# Mutational analysis of a minibinder against a bacterial HIT domain-containing protein

The site on this bacterial HIT domain-containing protein posed a mixed chemical problem. Its strands and loops placed nonpolar side chains beside charged residues, histidines and exposed backbone groups, so a binder had to displace water without leaving polar atoms unpaired.

Target sequence: MSAHEHVAANELAFAVRDANPVTPGHSLVIPRREVATWFEATPEEQVAIMALVTEVKDGLEAELHPDGWNVGINVGAAGGQTVFHLHVHLIPRFHGDSAQPGGDLRGPIPGRGHHPPAG

Starting 94-residue minibinder: MRHIRLDNDTEKGRRNRRAHDELVELIRRIRAAGGDDEGLIREFLRRFDELVRSVAEDPEEERDVARALIVALGQNLPDPEDAELFRRIIRRRR

Co-folded model of the target and the binder:
Amino acid sequence: MSAHEHVAANELAFAVRDANPVTPGHSLVIPRREVATWFEATPEEQVAIMALVTEVKDGLEAELHPDGWNVGINVGAAGGQTVFHLHVHLIPRFHGDSAQPGGDLRGPIPGRGHHPPAG
Amino acid sequence: MRHIRLDNDTEKGRRNRRAHDELVELIRRIRAAGGDDEGLIREFLRRFDELVRSVAEDPEEERDVARALIVALGQNLPDPEDAELFRRIIRRRR
């Protein structure tokens, strides 16, 4: 019996907790190979990354019981990527964790994430 | 299953978080000194490697931990000039 648990990982990827989590359990899944963007990852890496996202999600579900999730990737500077080491965000969501409607994948450009009222 | 993380609620975890925050500040100091102070850059790399070894629970984890810390540090450098300096320094690692 080990004195510590295995790191959340598979052959091609590993998971970390974000150093500045936006919600409890905010995690990153990162390929072991130095890869800058999602589109430079091999198909095998892409599959391994998403498989690990699912495994991490299942563990966090049992630990934190979130109400929902965001899974997302910033690619390129215009897409908000500031670190050119591929990392896939897994963000647990909880009712009330945003003061406003939104906080979803339609909102990466402030002011453009919602359909405006007809007027 | 265990994540690599800086937010452990332990004394070691708190030391690791402080070390991470100090590395962020050291980047800003290096930039303020012109961005090419070799003494400060070597100090940054030395402290970075110490943090990798502290966060890693065994040597097999060190490569993964180093990559995780590069991502974490980069996320805490919103000024593009700081981020670019950090990337240049990290390329010199090893």

Each variant was compared with its parent sequence, the best design up to that point. All structures and outcomes came from computation, and none was measured experimentally.

## 1. L6M/D64A

Binder Leu6, in the N-terminal loop, grazed target Ala19, while Asp64 in the binder's third helix lay against target Phe14 and formed a salt bridge with Arg32. Mutating both was predicted to be very harmful. No reliable pose emerged, so the lost salt bridge was only a possible cause.

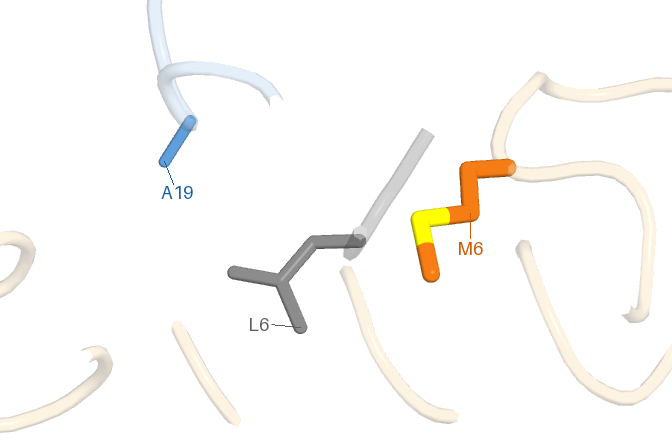
L6M near target Ala19, with the variant laid onto the earlier pose (old side chain gray, new one orange, target residues blue). In every panel, a dashed line is a polar contact in that particular model; the text goes by what most predictions agree on, which may be fewer bonds.

## 2. R67V/V71I

In the binder's third helix, Arg67 touched target Phe14, Ile30 and Glu34 and hydrogen-bonded to the Arg32 backbone, while Val71 met target Ile30 and His87. The pair was predicted to be helpful and was carried forward. Val67 contacted target Phe14 and His85, and Ile71 added target Val83, although binder Ile70 lost His85. Nonpolar packing probably suited this patch, but neither mutation was isolated.

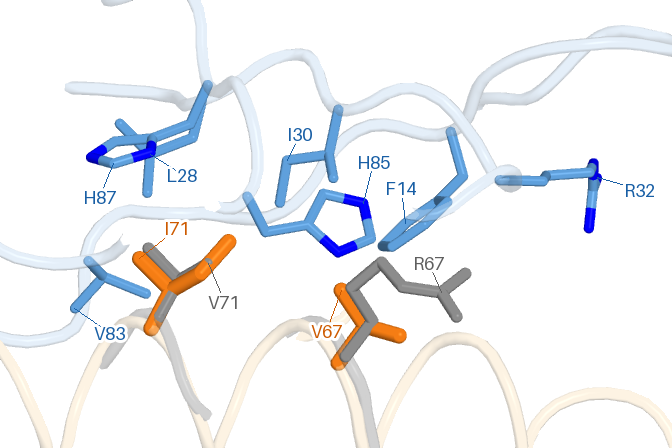
R67V/V71I among target Phe14, Ile30, Val83, His85 and His87.

## 3. L6I/A72Y/N76S

Binder Leu6 rested on target Ala19. In the third helix, Ala72 scarcely reached that residue, and Asn76 hydrogen-bonded to target Asn20. Predicted to be helpful, this variant became the parent sequence. Ile6 kept the Ala19 contact, Ser76 lost the hydrogen bond, and Tyr72 covered target Val16, Asp18 and Ala19 while bonding to the target Arg17 backbone. The ring plausibly filled unused space, though the three contributions were not separated.

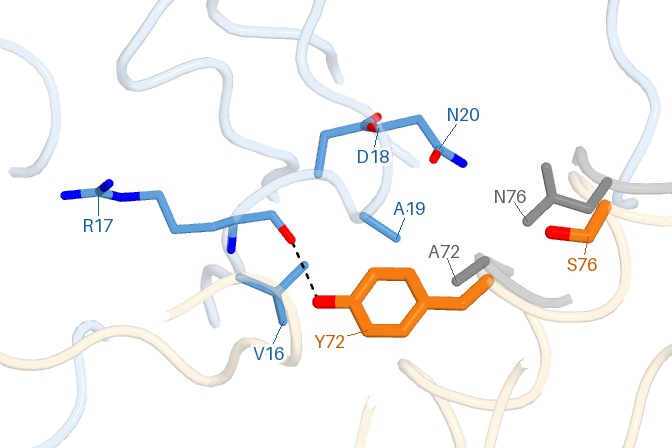
A72Y/N76S beside target residues Val16 to Asn20.

## 4. Y72W

Binder Tyr72 lay across target Val16, Asp18 and Ala19 and hydrogen-bonded to the target Arg17 backbone. Tryptophan was predicted to be helpful here and entered the parent sequence. It preserved these interactions except the one with Asp18, and a few contacts elsewhere disappeared. Its larger ring may have buried more surface, but the contacts alone did not explain the gain.

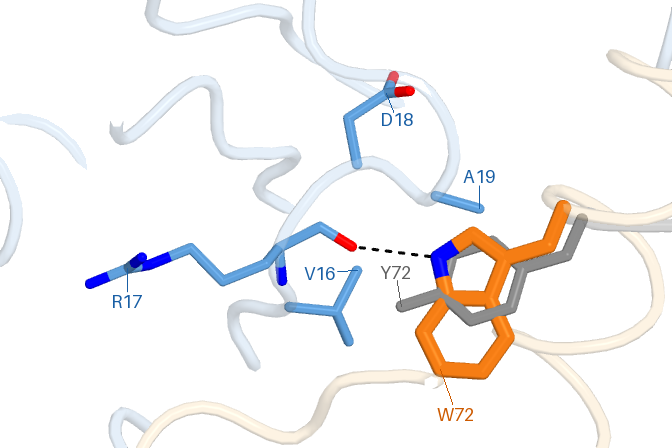
Y72W with target Val16, Arg17, Asp18 and Ala19.

## 5. I4V/R17L/V67N

Binder Ile4, in the N-terminal loop, touched target Val7 and Val16 and paired backbone to backbone with target Arg17. The binder's own Arg17, in its first helix, bonded to the target Ala19 backbone, and Val67 met target Phe14 and His85. The combination was predicted to be strongly harmful. The pose shifted, with Val4 retaining only Val16, Asn67 only His85, and Leu17 no stable contact. Weaker anchoring at any of these positions could have contributed.

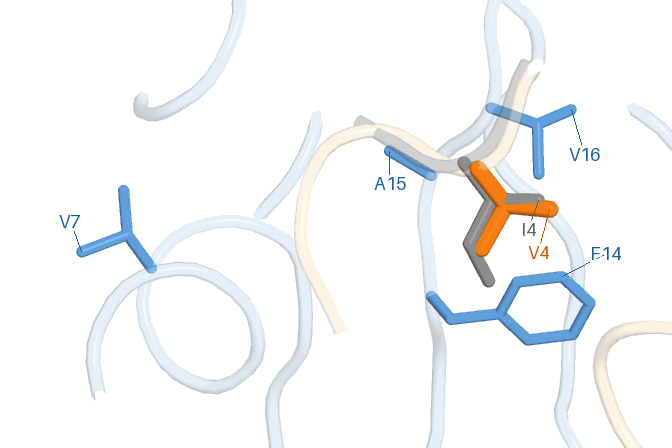
I4V near target Val7, Phe14, Ala15 and Val16.

## 6. A56S/W72Y

Binder loop residue Ala56 had no lasting target contact, whereas Trp72 covered target Val16 and Ala19. This variant was predicted to be harmful. Ser56 stayed uninvolved, and Tyr72 regained target Asp18. Together with variant 4, this suggested that tryptophan fitted better despite tyrosine's additional neighbour.

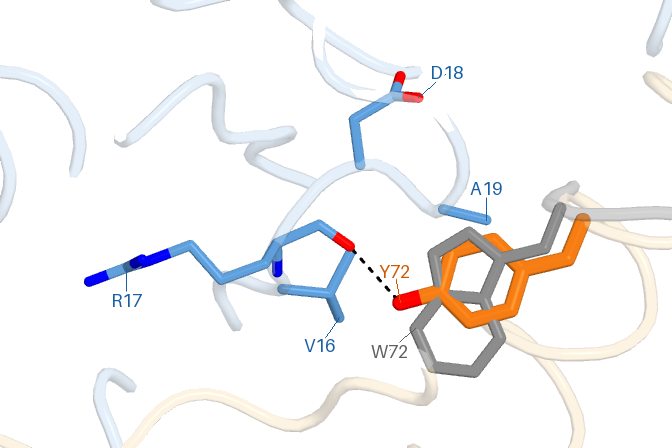
W72Y against target residues Val16 to Ala19.

## 7. W72A

Besides covering target Val16 and Ala19, binder Trp72 hydrogen-bonded to the target Arg17 backbone. Truncation to alanine was predicted to be very harmful. Ala72 only brushed Ala19, and binder Ile6 lost its contact there too. The indole apparently supplied packing and a hydrogen-bond donor that a methyl group could not replace.

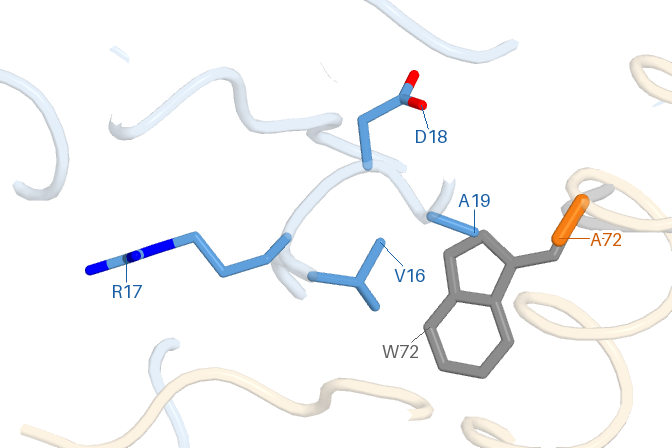
W72A beside target Val16, Arg17 and Ala19.

## 8. R17I/R87G

Binder Arg17 bonded to the target Ala19 backbone, and Arg87, in the fourth helix, bonded to the target Thr82 backbone and leaned on Phe84. Replacing both was predicted to be harmful. Neither new residue engaged the target steadily, probably because neither offered a long hydrogen-bonding side chain. Their separate costs remained unknown.

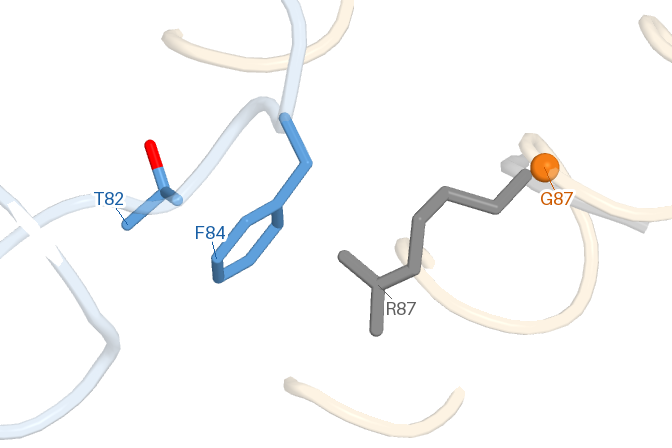
R87G near target Thr82 and Phe84.

## 9. R5K/E61Y/D64Y

Binder loop residue Arg5 lay against the like-charged target Arg17. In the third helix, Glu61 grazed target Val7, and Asp64 engaged target Phe14 and Arg32. Together the mutations were predicted to be severely harmful. Lys5 kept the charge apposition, Tyr61 touched target Ala3 and Val7, and Tyr64 touched target Val7, Phe14 and Arg32, hydrogen-bonding to the last. The added packing may not have compensated for the lost salt bridge.

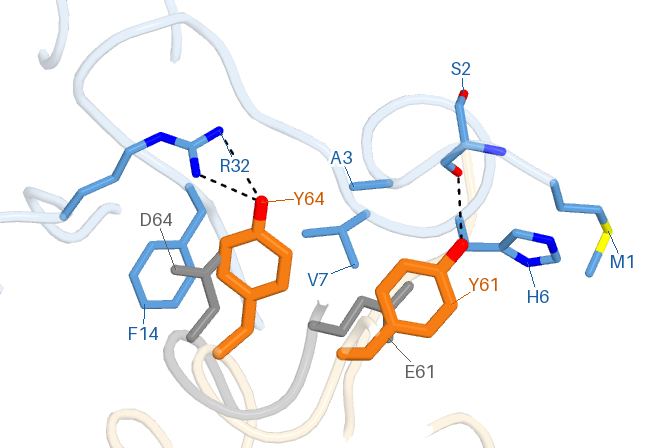
E61Y/D64Y with target Ala3, Val7, Phe14 and Arg32.

## 10. M1Q

The binder's terminal Met1 touched target Ala8 and Glu55. Glutamine was predicted to be harmless but offered no gain and was not retained. Gln1 kept only Ala8, suggesting that the Glu55 contact mattered little.

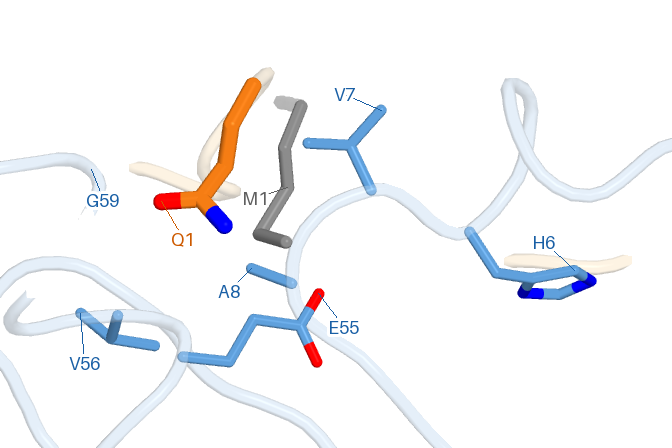
M1Q near target Ala8 and Glu55.

## 11. H3S/W72V

Binder loop residue His3 touched target Ala8, Arg17 and Leu60 and hydrogen-bonded to that arginine, while Trp72 covered target Val16 and Ala19. The double mutation was predicted to be very harmful. Ser3 met target Ala15, Val16 and Arg17, Val72 reached only Ala19, and both positions lost their hydrogen bonds. Variant 7 made the missing indole a plausible cause, without excluding a cost from H3S.

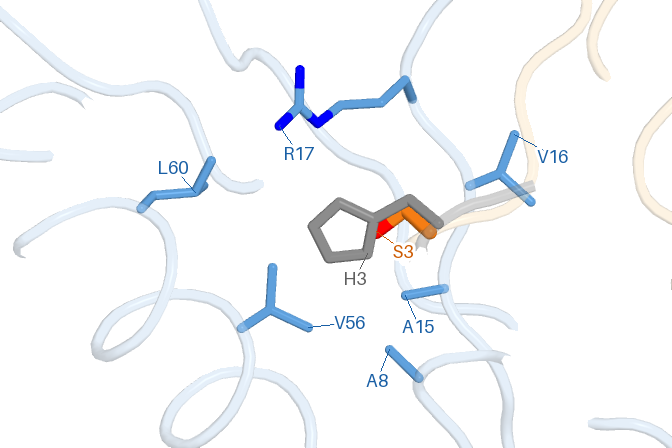
H3S among target Ala8, Ala15, Val16, Arg17 and Leu60.

## 12. I6L/V67R/W72A

Binder Ile6 contacted target Ala19, Val67 contacted target Phe14 and His85, and Trp72 contacted target Val16 and Ala19. Restoring the starting residues was predicted to be strongly harmful. Arg67 reached target Ile30, Glu34, His85 and the Arg32 backbone, but Leu6 and Ala72 hardly touched the target. Poor coverage around Ala19 probably contributed.

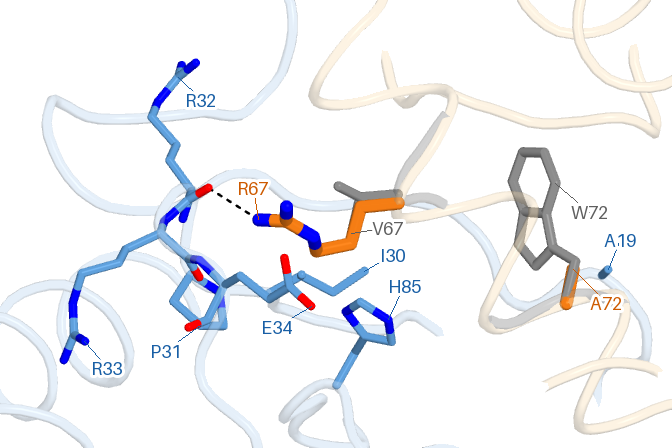
V67R/W72A with target Ala19, Ile30, Arg32, Glu34 and His85.

## 13. R5Q

Binder Arg5 rested on target Arg17, bringing two positive charges together. The mutation was predicted to be harmless, with no real benefit, and the parent sequence was kept. Gln5 still touched that arginine, but binder His3 lost its hydrogen bond to it. Any relief of repulsion may have been small or offset.

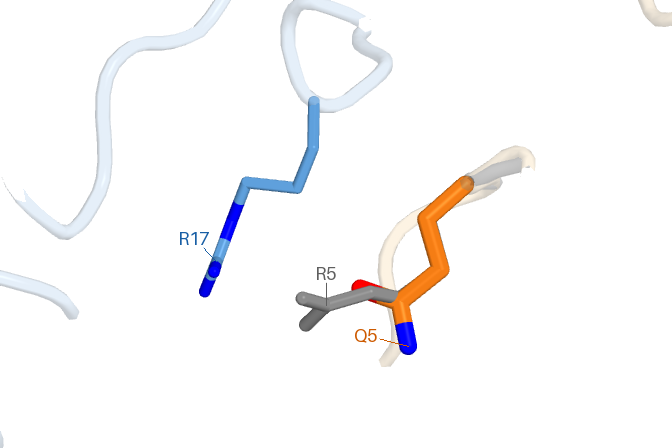
R5Q beside target Arg17.

## 14. R17I/E57N/R94K

Binder Arg17 bonded to the target Ala19 backbone, while binder loop residues Glu57 and Arg94 had no persistent target contacts. This set was predicted to be very harmful. None of the replacements engaged the target steadily, and binder Ile6 lost Ala19. The lost hydrogen bond, shared with variant 8, was a possible cause, but the contacts did not clearly explain the larger penalty.

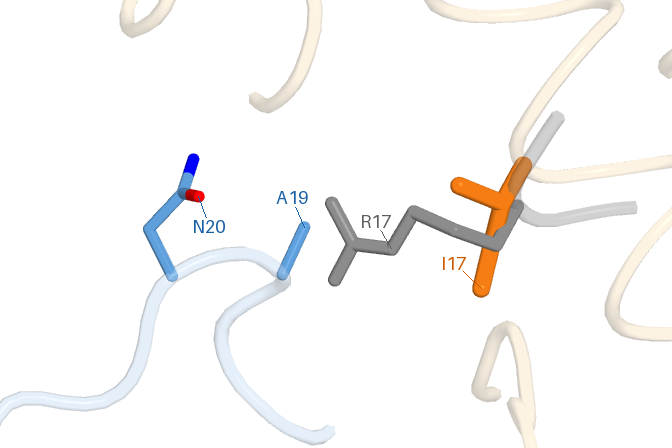
Binder R17I near target Ala19 and Asn20.

## 15. I4V/I6R/I70A

Binder Ile4 sat against target Val7 and Val16, Ile6 met target Ala19, and third-helix Ile70 grazed target Val83. Changing all three was predicted to be severely harmful. The binder shifted, none of the new residues held a stable contact, and binder Met1 and Arg2 lost interactions. As in variant 5, which also carried I4V, the N-terminal loop seemed to have lost its anchorage.

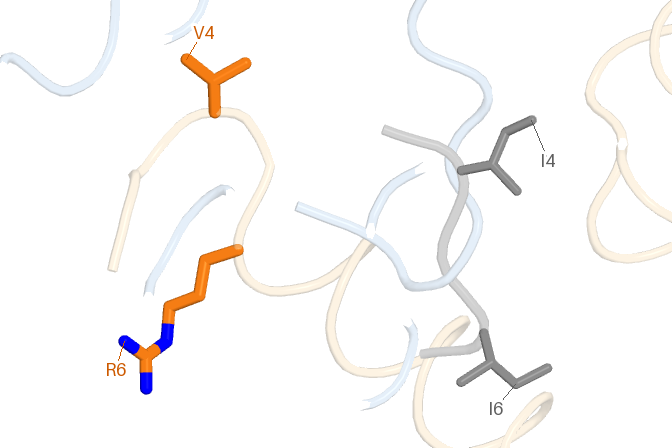
I4V/I6R with the old binder laid onto the new pose and no target residue close enough to draw.

## 16. I4Q

Binder Ile4 combined packing against target Val7 and Val16 with a backbone bond to target Arg17. Glutamine alone was predicted to be very harmful. The pose moved, leaving Gln4 brushing target Pro24 and breaking the backbone bond between binder Arg2 and target His6. A polar amide probably suited the two valines poorly.

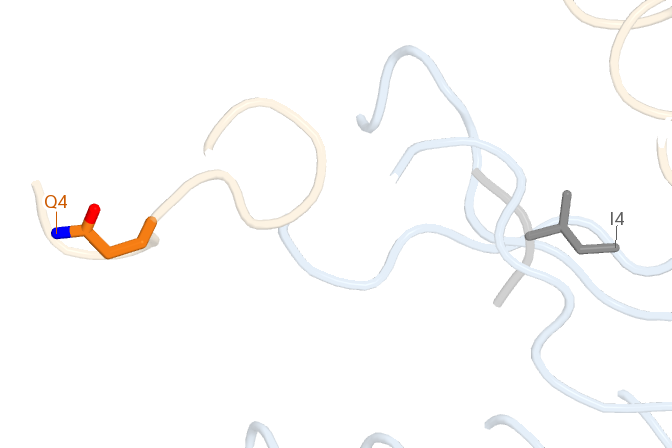
I4Q with the old binder laid onto the new pose and no target residue within drawing range.

## Final design and site preferences

The best design was variant 4, carrying L6I/R67V/V71I/A72W/N76S. It was predicted to be far better than the start, with a confidently modelled interface.

Final sequence: MRHIRIDNDTEKGRRNRRAHDELVELIRRIRAAGGDDEGLIREFLRRFDELVRSVAEDPEEERDVAVALIIWLGQSLPDPEDAELFRRIIRRRR

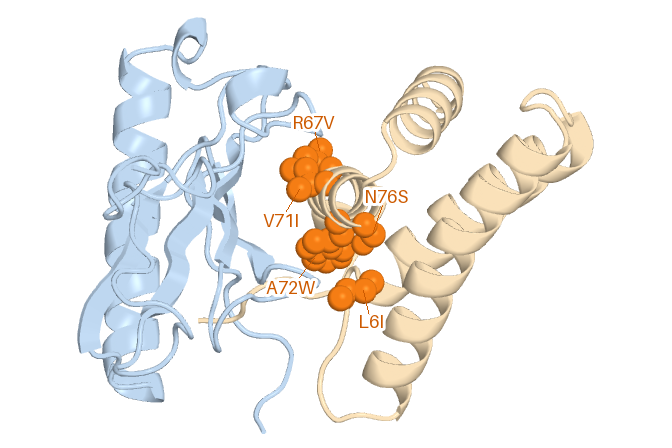
The final complex, with the target pale blue, the binder pale orange and side chains that differ from the start as orange spheres.

The predictions favored a binder that covered nonpolar patches while hydrogen-bonding to the adjacent target backbone. The clearest preferences were isoleucine at binder position 4, against target Val7 and Val16, and a large aromatic hydrogen-bond donor at position 72, over target Val16 and Ala19, with tryptophan ahead of tyrosine.

Combined mutations gave less direct support for nonpolar binder Ile6, Val67 and Ile71, for binder Asp64 opposite target Arg32, and for binder Arg17 and Arg87 as donors to the target backbone. Binder positions 1 and 5 tolerated glutamine. The predictions argued against a small residue at position 72, a polar or possibly shorter one at position 4, and combinations that removed the salt bridge or the hydrogen bonds of those two arginines.